# Nanobody designs against an anti-sigma factor antagonist

The target is the anti-sigma factor antagonist from Candidatus Marinimicrobia.

Target sequence: MKYSHDQVGDTLIFRIEEHRLHTALSVEVKEKLDELLQNKEVKNLLFNLSMVKSIDSSGLSSLLFGRRLIADREGKCLIINPQPKVTSLMRIARLDTVFIIHDDEGSALKSL

Starting nanobody, numbered sequentially along the chain: EVQLVESGGGLVQAGGSLRLSCVASGIINGERIMAWYRQPPGNERDWVATIVDDFTLYADSVKGRFTVSRDNAKNTLYLQMNSLEPEDTATYYCWDINEEIWGQGTLVTVSS

Structure prediction before any mutation:
């Protein structure tokens, strides 16, 4: 899986650098999140989805998995720059009220 | 091709309970986003509930009275409806977000 991550203070930025967040990639995302979030100092999670053109239900589940881990720490889970197809799927599922959406990482970090 | 069949609707007195089922054929076991919608007579379809894995989200009008669950072994989605009110009268549909398909619907009538 092509991805990158950074930590800014207590915030983990997780950037998915693939075009399709589907079943196989979703498993890898969950595994990496579980590994990175062993660091209990991380309180917030930012998913950068700017490169993601397509997502299925497994992909959304991987995002909710990360959100659940952060919610257990009373933190926030943000989504950065989701493309229209991803946003549309989230709205149909009513998950747009579950995630906070920002246009870029800078604005998201300032909101925390 | 995936097909969804709802069942469990019927006539019930106000204050009563019903459990709806939605059986999916041809769905591969996995993490799926499923939803319940309802269409009151003469109105548009309204969202009722969403389930992803063990994450659940409910419309305010049904929160605390309705519970969505699933049995992945049976490819079945459930909606347990308690404390039913005449305003809950509608045709109830299940929705598979990833496949973008609806079931045929099951009619629930709540009499006063």
């Amino acid at each position: 899986m092509k991805y990158s991550h950074d930590q800014v203070g207590d915030t983990l930025i997780f950037r998915i650098e693939e075009h399709r967040l589907h079943t196989a990639l979703s498993v890898e995302v969950k595994e990496k999140l579980d590994e990175l979030l062993q660091n209990k100092e991380v309180k917030n999670l930012l998913f950068n989805l700017s490169m993601v053109k397509s997502i299925d239900s497994s992909g959304l589940s991987s995002l909710l998995f990360g959100r659940r881990l952060i919610a257990d720490r009373e933190g926030k889970c943000l989504i950065i720059n989701p493309q229209p197809k991803v946003t549309s799927l989230m709205r149909i599922a009513r998950l747009d009220t579950v995630f906070i959406i920002h246009d870029d990482e800078g604005s998201a970090l300032k909101s925390l | 091709e995936v097909q969804l069949v709802e069942s469990g609707g019927g006539l019930v007195q106000a204050g009563g309970s019903l459990r709806l089922s939605c059986v999916a054929s041809g769905i591969i076991n996995g993490e799926r986003i499923m939803a319940w919608y309802r269409q009151p007579p003469g109105n548009e379809r309204d969202w009722v509930a969403t389930i992803v894995d063990d994450f659940t989200l409910y419309a305010d009008s049904v929160k605390g009275r309705f519970t969505v669950s699933r049995d992945n072994a049976k490819n079945t989605l459930y909606l347990q409806m308690n404390s039913l009110e005449p305003e809950d009268t509608a045709t109830y549909y299940c929705w598979d977000i990833n496949e973008e398909i609806w079931g045929q619907g099951t009619l629930v009538t709540v009499s006063s």

All structures and binding effects here are computed predictions, not measurements.

## Design 1

The binder changes are arginine 32 to threonine in CDR1 and threonine 50 to tyrosine in CDR2. Arg32 grazes target Ser57, while Thr50 rests on target Ala93 and hydrogen bonds to its backbone.

The design ranks far worse than the start, which remains the incumbent. No reliable pose emerges. Tyrosine may be too bulky beside Ala93, though the changes cannot be judged separately.

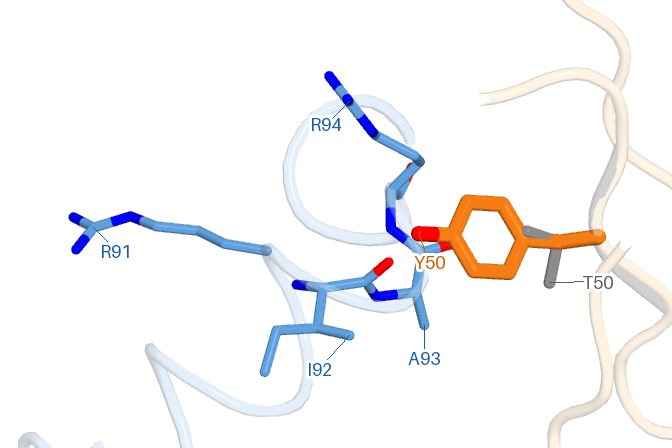
Threonine 50 to tyrosine, overlaid on the earlier pose near target Ile92, Ala93 and Arg94, with the old side chain gray, the new orange and target residues blue. The close-ups each come from a single predicted structure, whose polar contacts are dashed; some don't hold up in repeat predictions, and the text doesn't count them.

## Design 2

Binder isoleucine 33 goes to leucine in CDR1, and aspartate 53 to glycine in CDR2. Ile33 lies against target Ser57 and Leu60; Asp53 only brushes target Ser61.

Predicted binding is essentially unchanged, and the incumbent stays. Leu33 makes a backbone hydrogen bond to Ser57 and meets target Ala93, which binder Ile97 releases. Binder Asn98 also bonds to Ser57. Gains and losses appear to cancel.

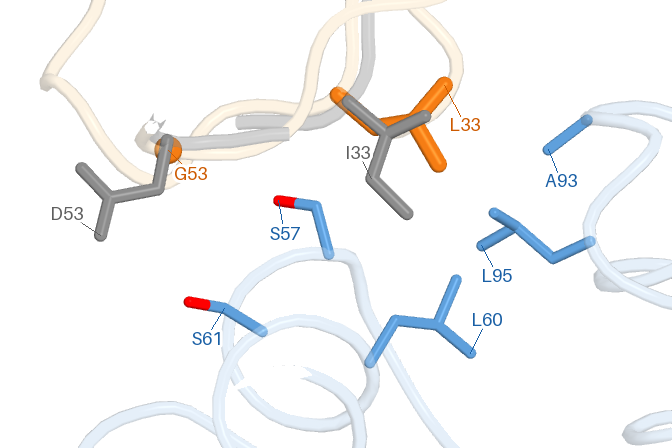
Isoleucine 33 to leucine and aspartate 53 to glycine, with target Ser57, Leu60, Ser61 and Ala93.

## Design 3

In CDR1, glutamate 31 changes to aspartate and arginine 32 to serine. Glu31 has a salt bridge to target Lys30, a backbone hydrogen bond to target Ser57 and contact with target Ser61. Arg32 skims Ser57.

This design ranks about the same and is not kept. Asp31 retains the salt bridge, bonds to Ser61 and touches target Ser58, while binder Leu57 loses target Val98. Neither long side chain seems essential.

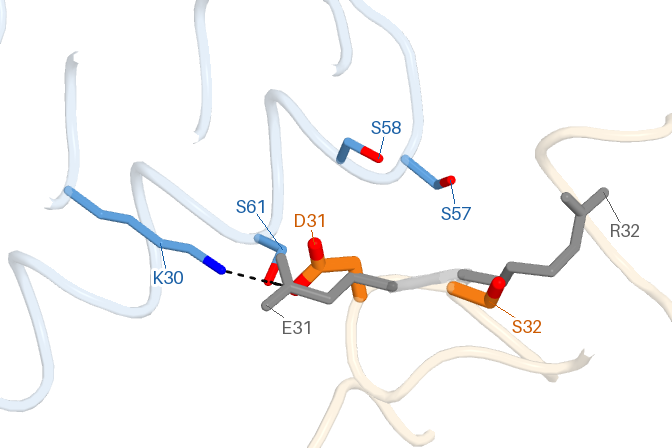
Glutamate 31 to aspartate and arginine 32 to serine, with target Lys30, Ser57, Ser58 and Ser61.

## Design 4

CDR2 takes phenylalanine 55 to leucine and leucine 57 to alanine. Phe55 covers target Leu64, Leu95 and Val98, and Leu57 leans on target Arg94 and Val98.

The result is a far poorer predicted binder, with no dependable placement. Shrinking both side chains probably leaves this hydrophobic patch underfilled.

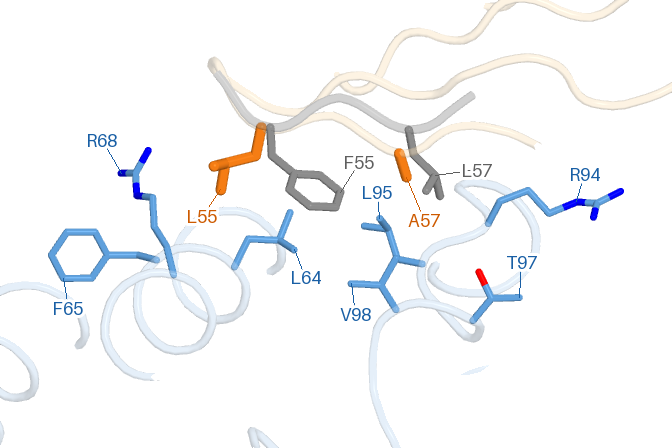
Phenylalanine 55 to leucine and leucine 57 to alanine, with target Leu64, Arg94, Leu95 and Val98.

## Design 5

The changes are valine 52 to leucine in CDR2 and asparagine 98 to methionine in CDR3. Val52 contacts target Ser61 and Leu64, whereas Asn98 hardly reaches target Asp56 and Ser57.

Predicted binding is improved, making this the incumbent. Leu52 adds target Ser57 and Leu60, and Met98 settles against target Asp56 and Leu89. Binder Ile33 trades packing on Ser57 for a backbone hydrogen bond. Longer nonpolar side chains likely fill spare room, though either could account for the gain.

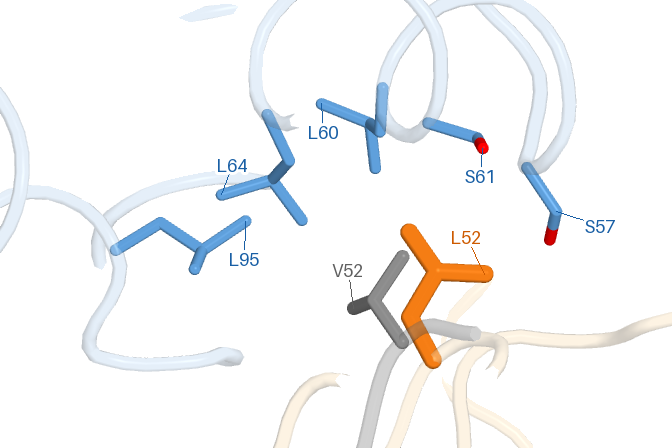
Valine 52 to leucine, with target Ser57, Leu60, Ser61 and Leu64.

## Design 6

Binder phenylalanine 55 changes to glutamate and methionine 98 to tyrosine. Phe55 sits on target Leu64, Leu95 and Val98, and Met98 on target Asp56 and Leu89.

The modelled interaction gets much weaker. Glu55 forms a salt bridge with target Arg68 but abandons Leu95 and Val98. Tyr98 keeps Leu89 and bonds to the backbone of target Ser57. The new polar contacts apparently cannot replace the lost hydrophobic burial.

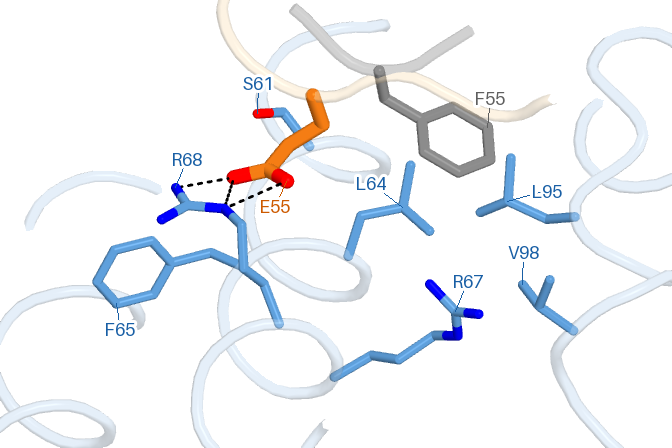
Phenylalanine 55 to glutamate, with target Leu64, Arg68, Leu95 and Val98.

## Design 7

This binder carries arginine 32 to glycine and leucine 57 to proline. Arg32 has only a glancing contact with target Ser57; Leu57 touches target Arg94 and Val98.

The predicted effect is positive, and both changes enter the incumbent. Pro57 keeps only Arg94, which binder Phe55 now also reaches, and binder Thr50 loses its hydrogen bond to target Ala93. These contacts do not readily explain the gain; altered loop conformation might.

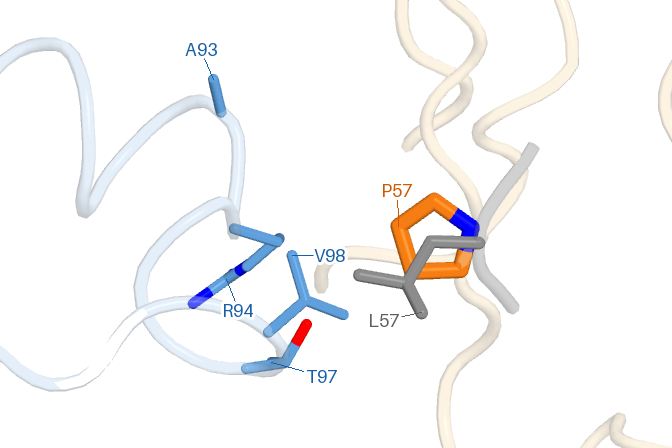
Leucine 57 to proline, with target Ala93, Arg94, Thr97 and Val98.

## Design 8

In CDR2, aspartate 53 goes to glutamate and phenylalanine 55 to tryptophan. Asp53 now hydrogen bonds to target Ser61, and Phe55 spans target Leu64, Arg94, Leu95 and Val98.

The design ranks worse. Those contacts survive, Glu53 adds a salt bridge to target Arg68, and Trp55 bonds to the backbone of target Ala93. Binder Ile33, however, loses its backbone bond to target Ser57. The cause is unclear, but the larger side chains may disturb the fit.

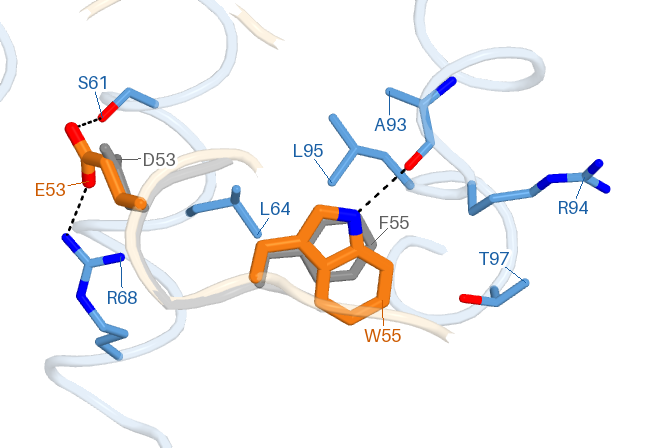
Aspartate 53 to glutamate and phenylalanine 55 to tryptophan, with target Ser61, Leu64, Arg68 and Ala93.

## Design 9

Binder threonine 50 changes to isoleucine and leucine 52 to arginine. Thr50 now just brushes target Ala93 and Arg94, while Leu52 nestles against target Leu60, Ser61 and Leu64.

Predicted binding is sharply reduced, and the pose is uncertain. Burying a charge against two leucines is a likely cost, although Ile50 may also crowd its site.

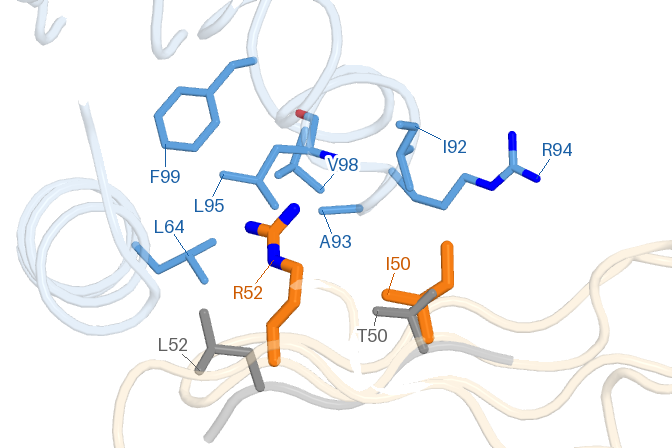
Threonine 50 to isoleucine and leucine 52 to arginine, overlaid on the earlier pose near target Leu64, Ala93 and Leu95.

## Design 10

The CDR2 changes are aspartate 53 to threonine and proline 57 to valine. Asp53 bonds to target Ser61, and Pro57 rests against target Arg94.

This ranks far worse, and the binder shifts. Thr53 hydrogen bonds with target Ser57, Ser58 and Ser61, and Val57 meets target Leu95. Binder Ile33 leaves target Ala93, while binder Glu31 approaches target Asp56. Lost packing and repulsion between these acids may outweigh the added bonds.

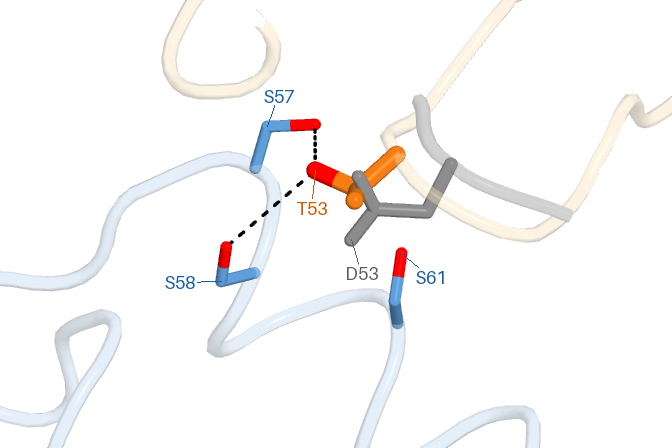
Aspartate 53 to threonine, with the old binder overlaid on the new pose near target Ser57, Ser58 and Ser61.

## Design 11

Isoleucine 33 goes to asparagine in CDR1, and isoleucine 97 to valine in CDR3. Ile33 contacts target Ala93 and has a backbone bond to target Ser57; Ile97 touches target Ile92.

The predicted effect is strongly negative, and no convincing complex forms. Both changes remove nonpolar surface, which Ile92 and Ala93 probably need opposite them.

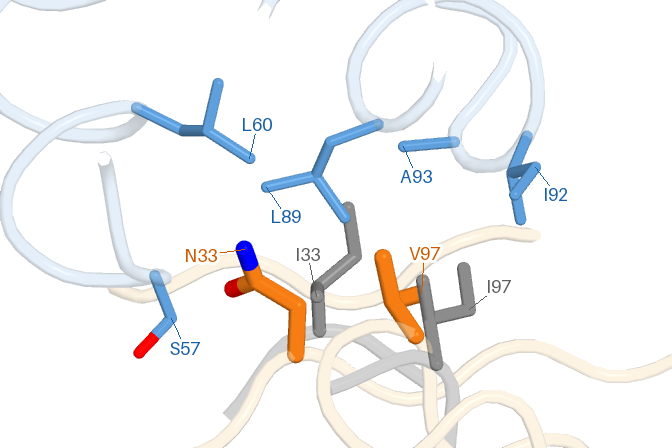
Isoleucine 33 to asparagine and isoleucine 97 to valine, with target Ser57, Ile92 and Ala93.

## Design 12

The binder takes isoleucine 33 to leucine and threonine 50 to valine. Ile33 engages target Ser57 and Ala93, while Thr50 lies loosely beside target Ala93 and Arg94.

This is a better predicted binder and becomes the incumbent. Leu33 and Val50 both press on Ala93, although the backbone bond to Ser57 goes and binder Leu52 loses target Ser61. Valine plausibly helps by replacing a hydroxyl that no longer bonds to the target with a methyl. Leu33 appeared in the neutral design 2, but in a different background, so it may contribute too.

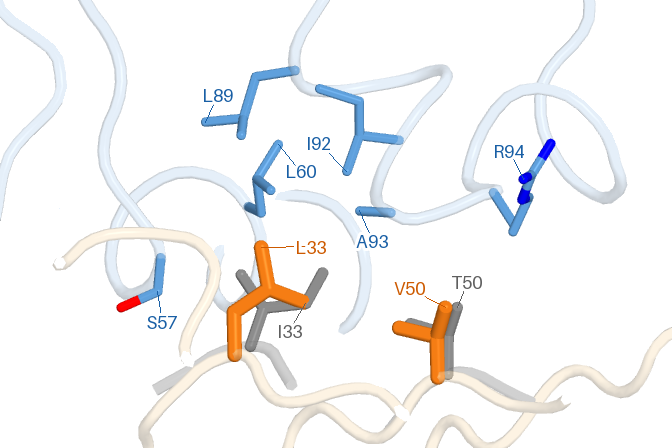
Isoleucine 33 to leucine and threonine 50 to valine, with target Ser57, Ala93 and Arg94.

## Design 13

In CDR1, isoleucine 28 changes to threonine and glutamate 31 to proline. Ile28 has no lasting target contact, and Glu31 by now only grazes target Ser57.

The modelled interaction stays about level, so the incumbent holds. Thr28 and Pro31 are similarly detached, suggesting that these positions are peripheral.

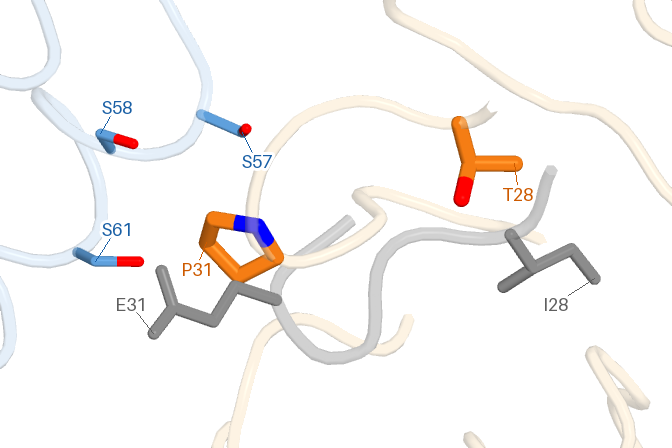
Isoleucine 28 to threonine and glutamate 31 to proline, with target Ser57, Ser58 and Ser61.

## Design 14

Binder glutamate 31 goes to aspartate and isoleucine 97 to leucine. Glu31 skims target Ser57, and Ile97 sits against target Ile92.

Predicted binding is greatly reduced. Asp31 makes no stable contact. Leu97 moves from Ile92 to target Leu89, which binder Met98 loses. Since Asp31 was tolerated in design 3, the altered branching at 97 is the likelier cause.

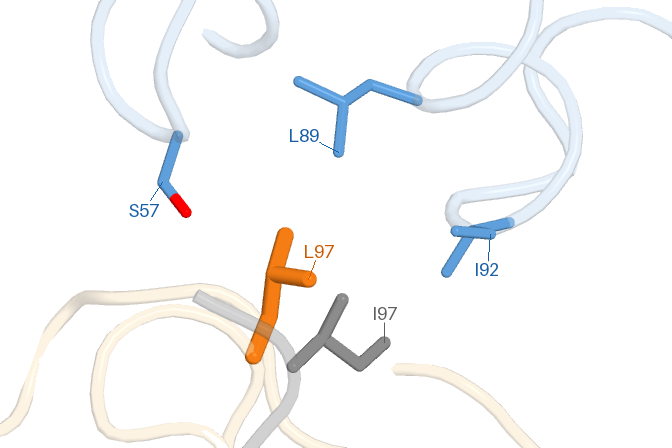
Isoleucine 97 to leucine, with target Ser57, Leu89 and Ile92.

## Design 15

The binder changes are leucine 33 to asparagine and methionine 98 to tryptophan. Leu33 touches target Ala93; Met98 lies along target Asp56 and Leu89.

The design ranks far worse and cannot be placed reliably. Asparagine may be too polar for its site, and a rigid indole may not fit where flexible methionine does.

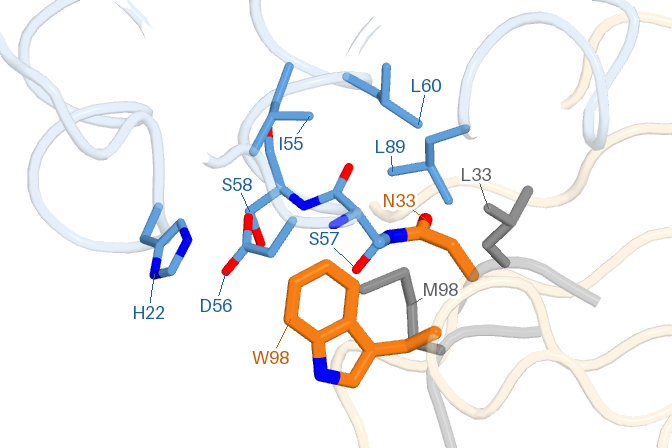
Leucine 33 to asparagine and methionine 98 to tryptophan, with target Asp56, Ser57, Leu60 and Leu89.

## Design 16

At the same binder positions, leucine 33 changes to serine and methionine 98 to aspartate. Leu33 rests on target Ala93, and Met98 on target Asp56 and Leu89.

The modelled interaction gets far weaker. Ser33 scarcely reaches target Ser57, while Asp98 hydrogen bonds to it. Both positions lose their former partners, though binder Ile97 picks up Leu89. Reduced hydrophobic cover is the likely cost, perhaps compounded by an acid near Asp56.

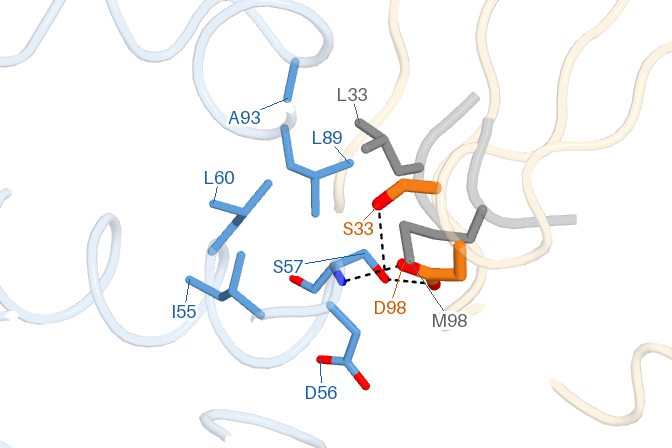
Leucine 33 to serine and methionine 98 to aspartate, with target Asp56, Ser57, Leu89 and Ala93.

## Design 17

CDR2 takes phenylalanine 55 to isoleucine and proline 57 to glutamine. Phe55 covers target Leu64, Arg94, Leu95 and Val98, and Pro57 adjoins Arg94.

This is a much poorer predicted binder. Ile55 retains only Leu64, while Gln57 keeps Arg94 and bonds to its backbone. Isoleucine seems unable to span the patch as the ring does.

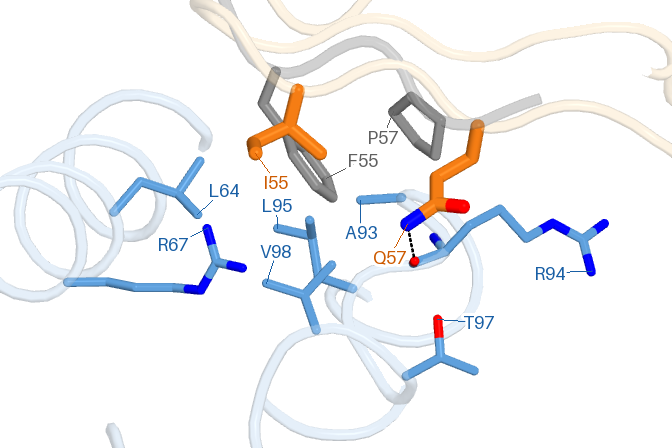
Phenylalanine 55 to isoleucine and proline 57 to glutamine, with target Leu64, Arg94, Leu95 and Val98.

## What the predictions favor

Design 12 is the best overall and ranks far better than the start. It carries Gly32, Leu33, Val50, Leu52, Pro57 and Met98, accumulated through designs 5, 7 and 12.

Final sequence: EVQLVESGGGLVQAGGSLRLSCVASGIINGEGLMAWYRQPPGNERDWVAVILDDFTPYADSVKGRFTVSRDNAKNTLYLQMNSLEPEDTATYYCWDIMEEIWGQGTLVTVSS

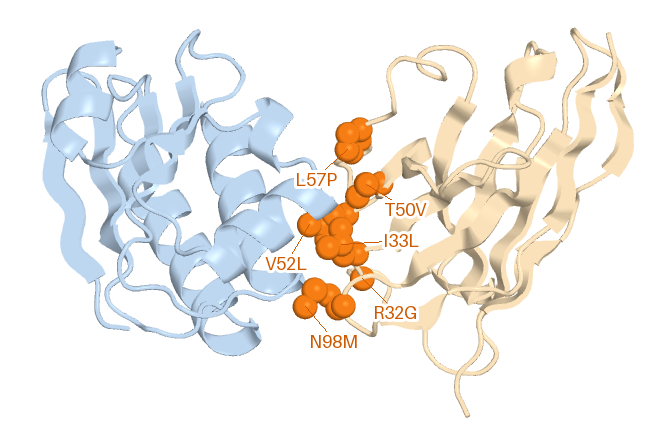
The whole final complex, with the target pale blue, the binder pale orange and side chains that differ from the start as orange spheres.

The predictions favor closely fitted nonpolar side chains over the target's largely helical surface. In CDR2, that means phenylalanine at 55 across target Leu64, Arg94, Leu95 and Val98, leucine at 52 on target Leu60 and Leu64, and compact valine at 50 on target Ala93. Binder position 33 suits leucine or isoleucine. In CDR3, isoleucine at 97 suits target Ile92, and flexible methionine at 98 reaches target Leu89. Binder Pro57 is favored together with Gly32.

Binder Trp47 on target Arg94, Trp95 on target Ile92 and the salt bridge from Asp54 to target Arg68 persist but were never varied. Binder Asp53 supplies a hydrogen bond to target Ser61, while binder positions 28 and 31 appear permissive.

Because changes came in pairs, single-residue preferences are inferences. The predictions argue against polar residues at binder position 33, charge at 52, 55 or 98, large rings at 50 or 98, and even conservative replacements of Phe55 or Ile97. They do not favor trading hydrophobic fit for extra hydrogen bonds or salt bridges.